Researcher: How does a binder cover an exposed nonpolar patch while accommodating the charged groups along its rim? That is the problem posed by this site on a response regulator receiver domain-containing protein from Dyadobacter.

The target sequence is: MKIPPFEVAIVDDNALVRHATRYMLSNNNINIAFEAENGQDCIEKMQQSSQKPDIIVLDMEMPIMTGFQAAVILKKNWPLTKIIAFSGRDDSESIRDILAAGADFFLSKHSEPAAFISLVRSASGLV

The starting 64-residue minibinder is: HIRYEILKPFPYRKNGNNFAVGLFRMSDGRMVIQAKDDKDSIRFDVPEEDAEAVFDEFKELIKQ

The predicted pose of the binder on its target:
């Protein structure tokens, strides 16, 4: 039996982070739906897409539209897409605020490398 | 915590911004790349056979 395709979108304003995230997903045979440089870009790509990603890896601190603002809009308009908040801020208050905005999961940018792929795979099983 | 050895440091400054990409060997044997600028840092595992090529890829990315 073939496992259905699973697609991830990468949303981060930092080109280094996007490139590294793309590498981690591709090296683990996880398909990339699109990449976006801010929350507004992400929303526009979601609106234009005929097939939505299963997961959005969403940076919380971005120009134009923050990840907090984007999470609210994404959860309202596309509730079936899971949101992994990927943040350089990992204090308890920041995590609480991120989850309250609508993120389904949280991952610190300070986490061990294996944690990223493990969480993406775990989240895909819960779709 | 796991100790590490720095195999290839590459600090780089461009237009007032500080960048770095580094290739590390961890004490558990993993090869890790760290890429960072003034805002963010990210680390990821790389297969040893790919490590130098991926490091060079990130080095060129920060020079753009």
């Amino acid at each position: 039996m073939k496992i259905p395709p699973f697609e991830v979108a990468i949303v981060d304003d930092n080109a280094l982070v996007r490139h590294a995230t793309r590498y981690m997903l591709s090296n683990n045979n996880i398909n990339i739906a699109f990449e976006a440089e801010n929350g507004q870009d992400c929303i526009e790509k979601m609106q234009q897409s005929s097939q939505k990603p299963d997961i959005i890896v969403l940076d919380m601190e971005m120009p134009i539209m923050t990840g907090f603002q984007a999470a609210v809009i994404l959860k309202k308009n596309w509730p079936l897409t899971k949101i992994i908040a990927f943040s350089g801020r990992d204090d308890s208050e920041s995590i609480r605020d991120i989850l309250a905005a609508g993120a389904d999961f949280f991952l610190s940018k300070h986490s061990e490398p294996a944690a990223f792929i493990s969480l993406v795979r775990s989240a895909s099983g819960l779709v | 915590h796991i100790r590490y050895e720095i195999l290839k440091p590459f600090p780089y400054r461009k237009n007032g911004n500080n960048f770095a990409v580094g290739l590390f060997r961890m004490s558990d044997g993993r090869m890790v790349i760290q890429a960072k600028d003034d805002k963010d840092s990210i680390r990821f595992d790389v297969p040893e056979e790919d490590a130098e090529a991926v490091f060079d890829e990130f080095k060129e990315l920060i020079k753009q």

Modeller: Every structure and outcome here is computed, not measured. The target offers a helical face bearing L16, H19, A20, Y23 and M24, bordered by loops carrying D12, D13, N14, K109 and P113. The binder meets it mainly with its fourth strand, the adjoining loops and its helix.

Researcher: Each candidate alters the binder and is compared with the incumbent, the best design so far. Is V46A a stronger or weaker binder than the start?

Modeller: Neither, it is predicted to be about on par, so valine stays. This loop position rests against target Y23 with either side chain, suggesting that a methyl group is enough.

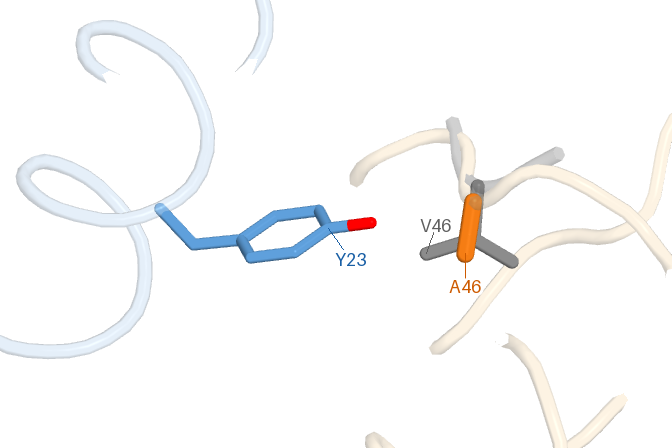
V46A beside target Y23, with the old side chain gray, the new one orange and target residues blue. Each close-up shows one of several predicted models, with close polar atoms joined by dashes; some don't hold up in repeat predictions, and the text doesn't count them.

Researcher: Does binding get worse or better with F44P?

Modeller: Far worse, the prediction says. F44, on the fourth strand, lies against target A20, Y23 and M24, whereas the proline candidate cannot be placed reliably. Proline removes both the aromatic ring and a backbone NH, so packing and strand geometry may both suffer.

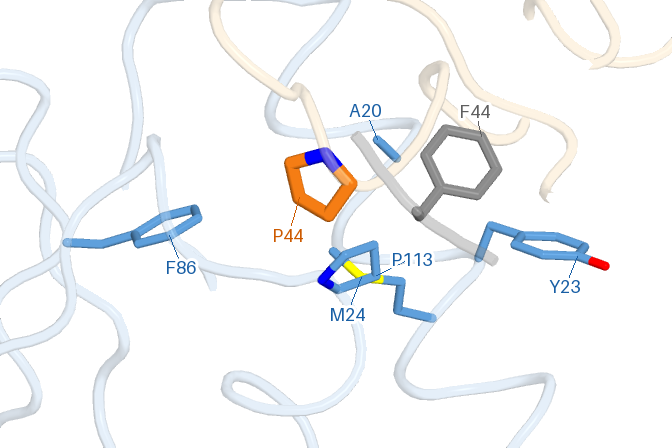
F44P laid onto the earlier design's pose, near target A20, Y23, M24, F86 and P113.

Researcher: How does F19V compare with the incumbent in affinity?

Modeller: It falls short in the prediction. Both residues, on the binder's second strand, only graze target L16, so the contacts do not explain the loss.

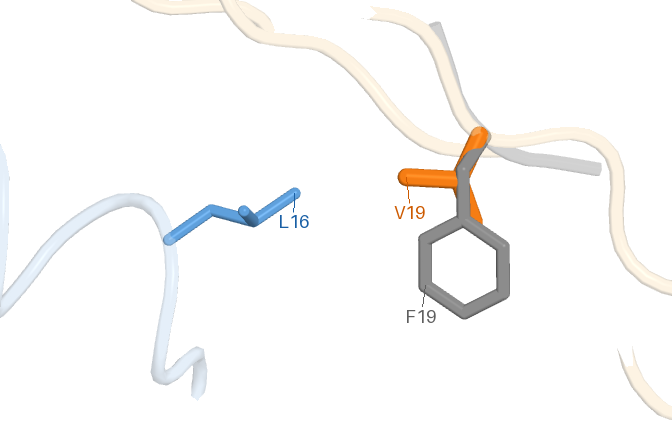
F19V near target L16.

Researcher: True or false: F58D would boost affinity.

Modeller: False; predicted affinity drops sharply. F58, on the binder's helix, sits against target H19 and A20. Aspartate hydrogen-bonds to H19 but gives up that packing, and binder I42 loses target M24. A polar bond seems poor compensation for putting a charge on this nonpolar face.

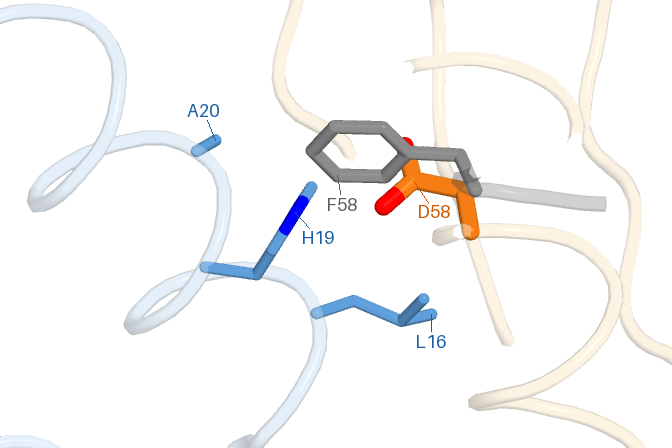
F58D with target L16, H19 and A20.

Researcher: Does V21A improve binding?

Modeller: Yes, modelled binding improves, and this candidate becomes the incumbent. Neither residue at this second-strand position holds a steady contact with the target. Binder K39 even loses its bonds to target D13 and E61, and binder E57 its packing against target H19. The contacts leave the gain unexplained; the smaller side chain may let the binder's own fold settle differently.

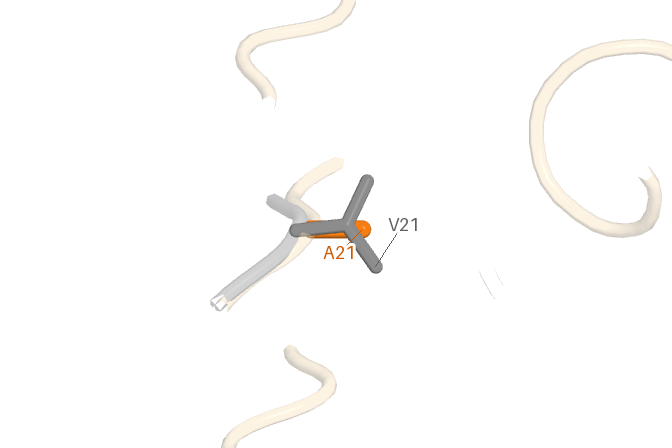
V21A, with no target residue close enough to draw.

Researcher: With A21 in place, is A35V stronger or weaker?

Modeller: Neither, it is expected to be about level, so alanine stays. Neither residue on the third strand engages the target steadily. Binder F19 gains contact with target L16, while binder F58 loses it and binder L61 leaves target A15, with no evident net benefit.

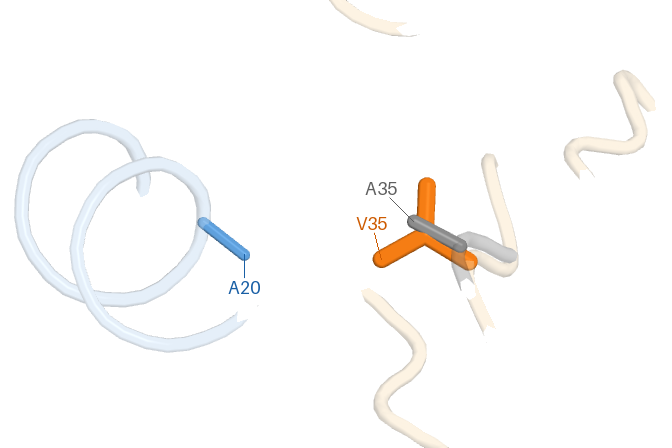
A35V near target A20.

Researcher: Does binding get worse or better with D45L?

Modeller: Better, by the prediction, making this the new incumbent. Aspartate on the fourth strand only brushes target Y23 and P113, whereas leucine nestles against P113 and A114. Binder V32 also reaches P113, and binder R43 gains a hydrogen bond to the backbone of target S111 while losing its salt bridge to E112. Proline and alanine offer nonpolar surface, which probably suits leucine better than a carboxylate.

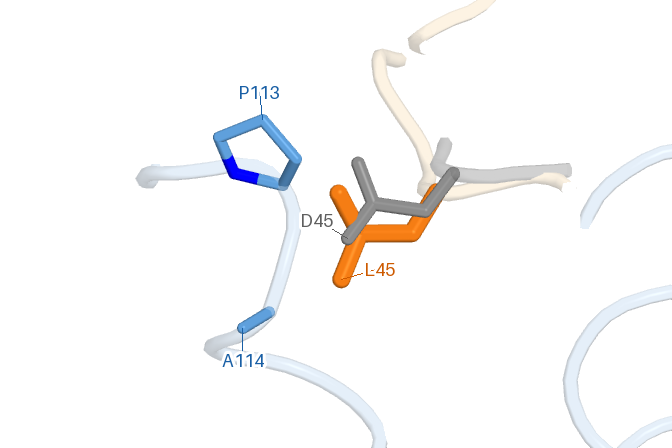
D45L with target P113 and A114.

Researcher: Carrying A21 and L45 forward, how does P9A compare?

Modeller: It matches the incumbent closely in predicted affinity and is not kept. Neither residue at this first-strand position makes lasting contact with the target. Binder P47 picks up target N27, to no apparent advantage.

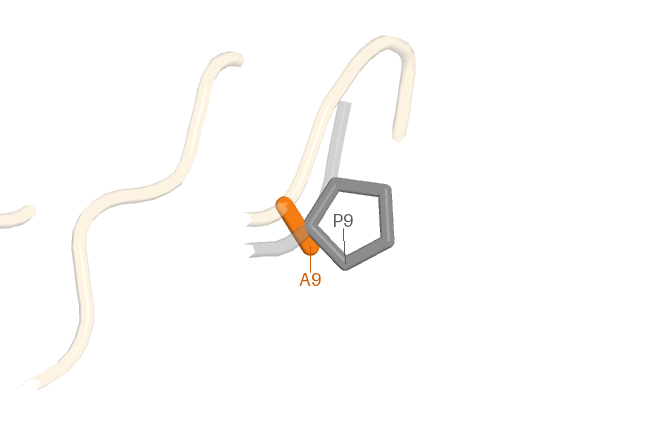
P9A, with no target residue within drawing range.

Researcher: True or false: V54L would raise affinity.

Modeller: False; computed affinity falls steeply. Valine and leucine both meet target Y23 from the binder's helix, and binder P47 even gains contacts with target Y23 and N27. Those contacts do not account for the drop, though the longer side chain may crowd a snug space.

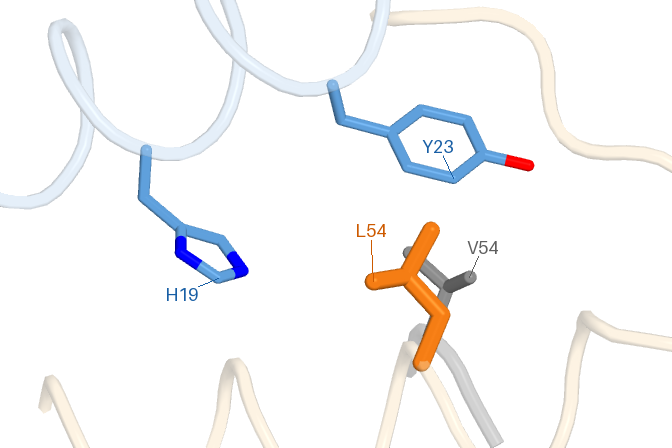
V54L with target H19 and Y23.

Researcher: Does R13Y improve on the incumbent?

Modeller: No, predicted binding is on a par, and arginine stays. Neither side chain on the first strand holds on to the target, which may be why exchanging a charge for a ring matters so little.

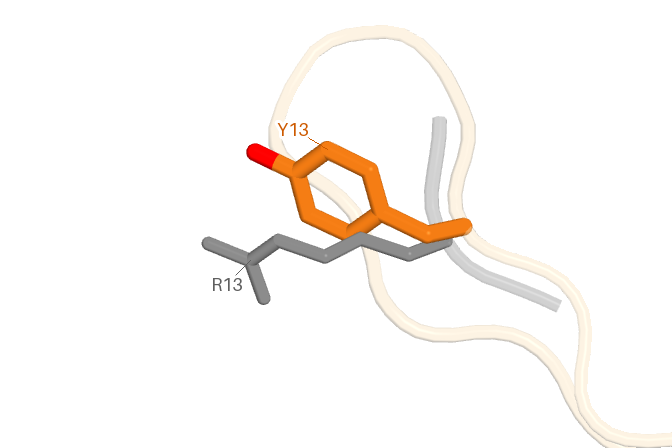
R13Y, with no target residue near enough to show.

Researcher: Is R43K stronger or weaker?

Modeller: Neither, it is modelled as about equal and is not adopted. Arginine on the fourth strand hydrogen-bonds to the backbone of target S111 and leans on P113. Lysine keeps the charge but only skims both, so those particular contacts appear dispensable.

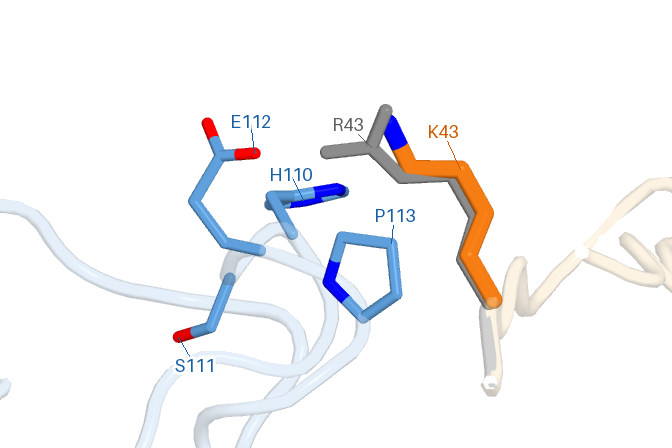
R43K beside target H110, S111, E112 and P113.

Researcher: Does D50E make binding worse or better?

Modeller: Most likely neither, on the prediction, so the incumbent stands. Aspartate on the binder's helix hardly reaches target Y23 and N27, while the longer glutamate hydrogen-bonds to Y23. Such a bond may merely replace one with water.

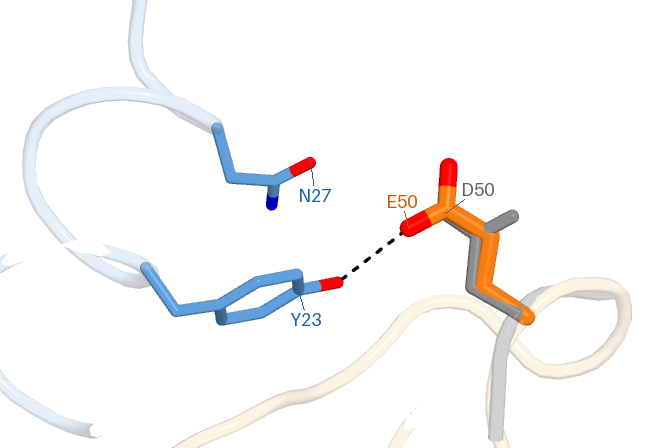
D50E with target Y23 and N27.

Researcher: How does D40E compare in affinity?

Modeller: It is predicted to match the incumbent, so aspartate remains. In its loop, D40 forms a salt bridge with target K109, hydrogen-bonds to N14 and contacts V17, despite the like charge of D12 nearby. Glutamate keeps K109 and V17, touches N14 without the hydrogen bond, and sits near the acidic target D59 and E61 instead. The retained salt bridge may be why either acid serves.

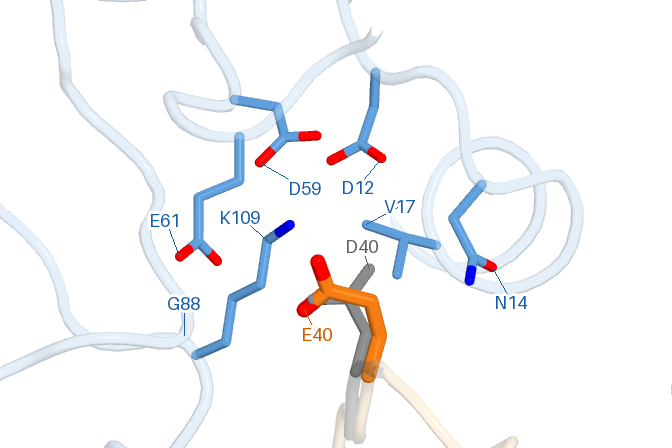
D40E among target D12, N14, V17, D59, E61 and K109.

Researcher: True or false: I42T would increase affinity.

Modeller: False; expected affinity goes down. Isoleucine on the fourth strand fits against target A20, M24 and F86. Threonine retains only A20, and binder D40 loses its hydrogen bond to target N14. Both side chains are beta-branched, but threonine is probably too short and polar for this hydrophobic spot.

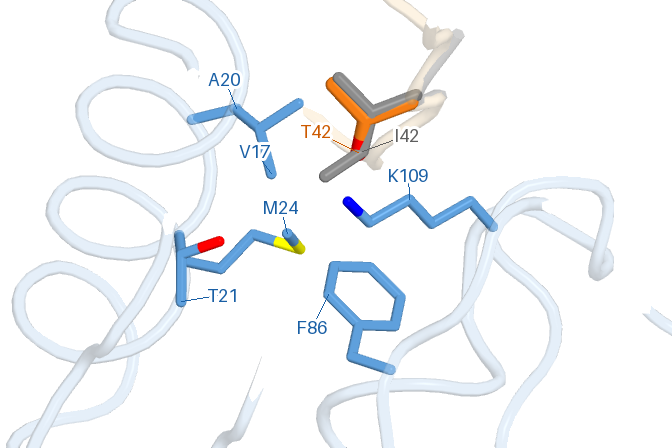
I42T with target A20, M24 and F86.

Researcher: Is binding improved with S41D?

Modeller: No, modelled binding declines greatly. Serine on the fourth strand has only glancing contact with target K109. Aspartate touches and hydrogen-bonds to target H110, but binder I42 loses target A20 and M24 while gaining L16, and binder D37 loses its bond to target N14. The new interaction seems to come at the price of displacing the strand.

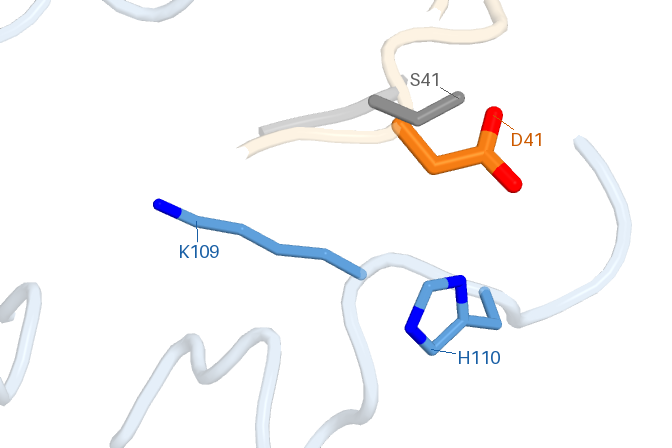
S41D beside target K109 and H110.

Researcher: Is Y4L stronger or weaker than the incumbent?

Modeller: Much weaker, as computed. Tyrosine extends from the first strand to target P113, while leucine makes no sustained contact, and binder I42 loses target M24. Aromatic rings pair well with proline, and leucine probably lacks the reach.

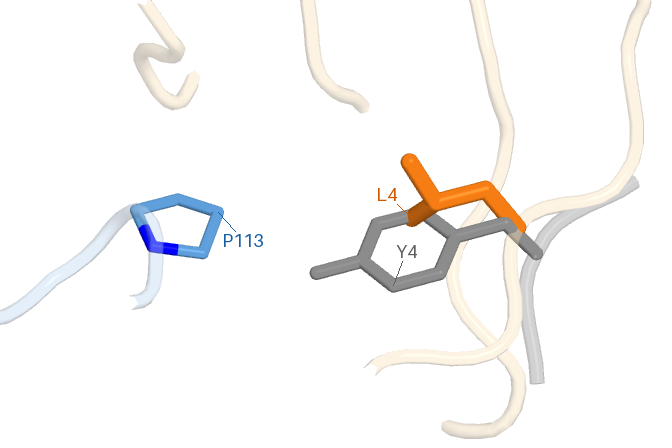
Y4L near target P113.

Researcher: Does binding get worse or better with L45A?

Modeller: Worse, most likely, according to the prediction. Leucine covers target P113 and A114, whereas alanine only grazes Y23 and P113. Binder I42 also loses target M24, and binder R43 its bond to target S111. This suggests that leucine's earlier advantage involves its nonpolar bulk, beyond simply removing aspartate's charge.

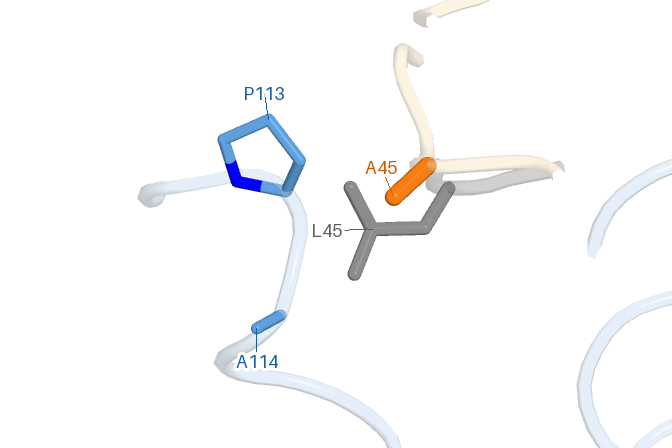
L45A with target P113 and A114.

Researcher: How does D40G compare with the incumbent?

Modeller: It falls far short in predicted affinity. Glycine forfeits the salt bridge to target K109 and the contact with V17, and scarcely meets N14. Binder I42 and E57 also lose their respective links to target M24 and H19. Since glutamate is tolerated here, an acid reaching K109 seems valuable, although glycine may also loosen the loop.

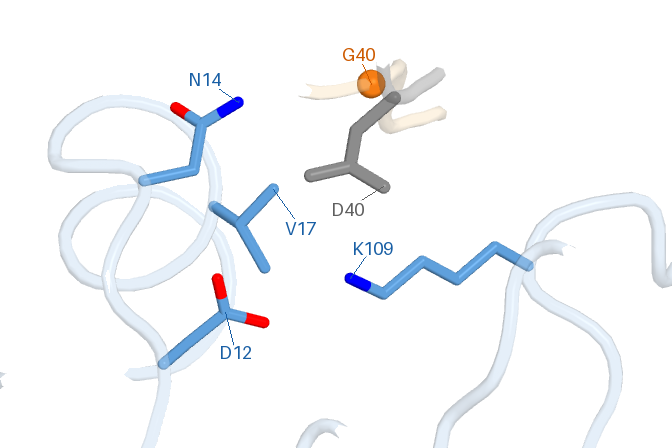
D40G with target D12, N14, V17 and K109.

Researcher: Which design is best overall?

Modeller: The one carrying V21A and D45L. It is predicted to bind far better than the start, with a confidently modelled interface.

Its sequence is: HIRYEILKPFPYRKNGNNFAAGLFRMSDGRMVIQAKDDKDSIRFLVPEEDAEAVFDEFKELIKQ

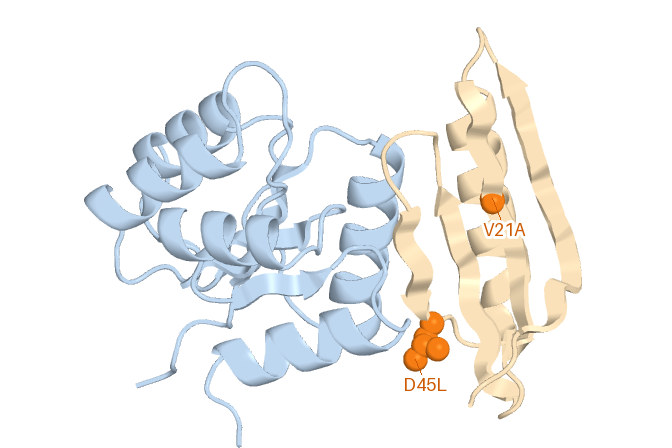
The final complex, with the target pale blue, the binder pale orange and the side chains that differ from the start as orange spheres.

Researcher: What does this target want from a binder?

Modeller: The predictions favor broad nonpolar coverage of the target's helical face. Binder I42 and F44 supply hydrophobic bulk around target A20 and M24, binder F58 lays a ring against target L16, H19 and A20, and valine suits binder position 54 beside target Y23. Around target P113, they favor an aromatic residue at binder position 4 and a sizeable aliphatic one at 45. At the charged rim, they favor an acid at binder position 40, facing target K109. Alanine is preferred to valine at binder position 21, and phenylalanine to valine at 19, for reasons the contacts do not reveal.

They disfavor proline at binder position 44, glycine at 40, leucine at 54, aspartate at 41 or 58, and smaller side chains at 4, 42 or 45. None of the replacements that forms a new hydrogen bond of its own improves predicted binding, so preserving the nonpolar fit appears to come first.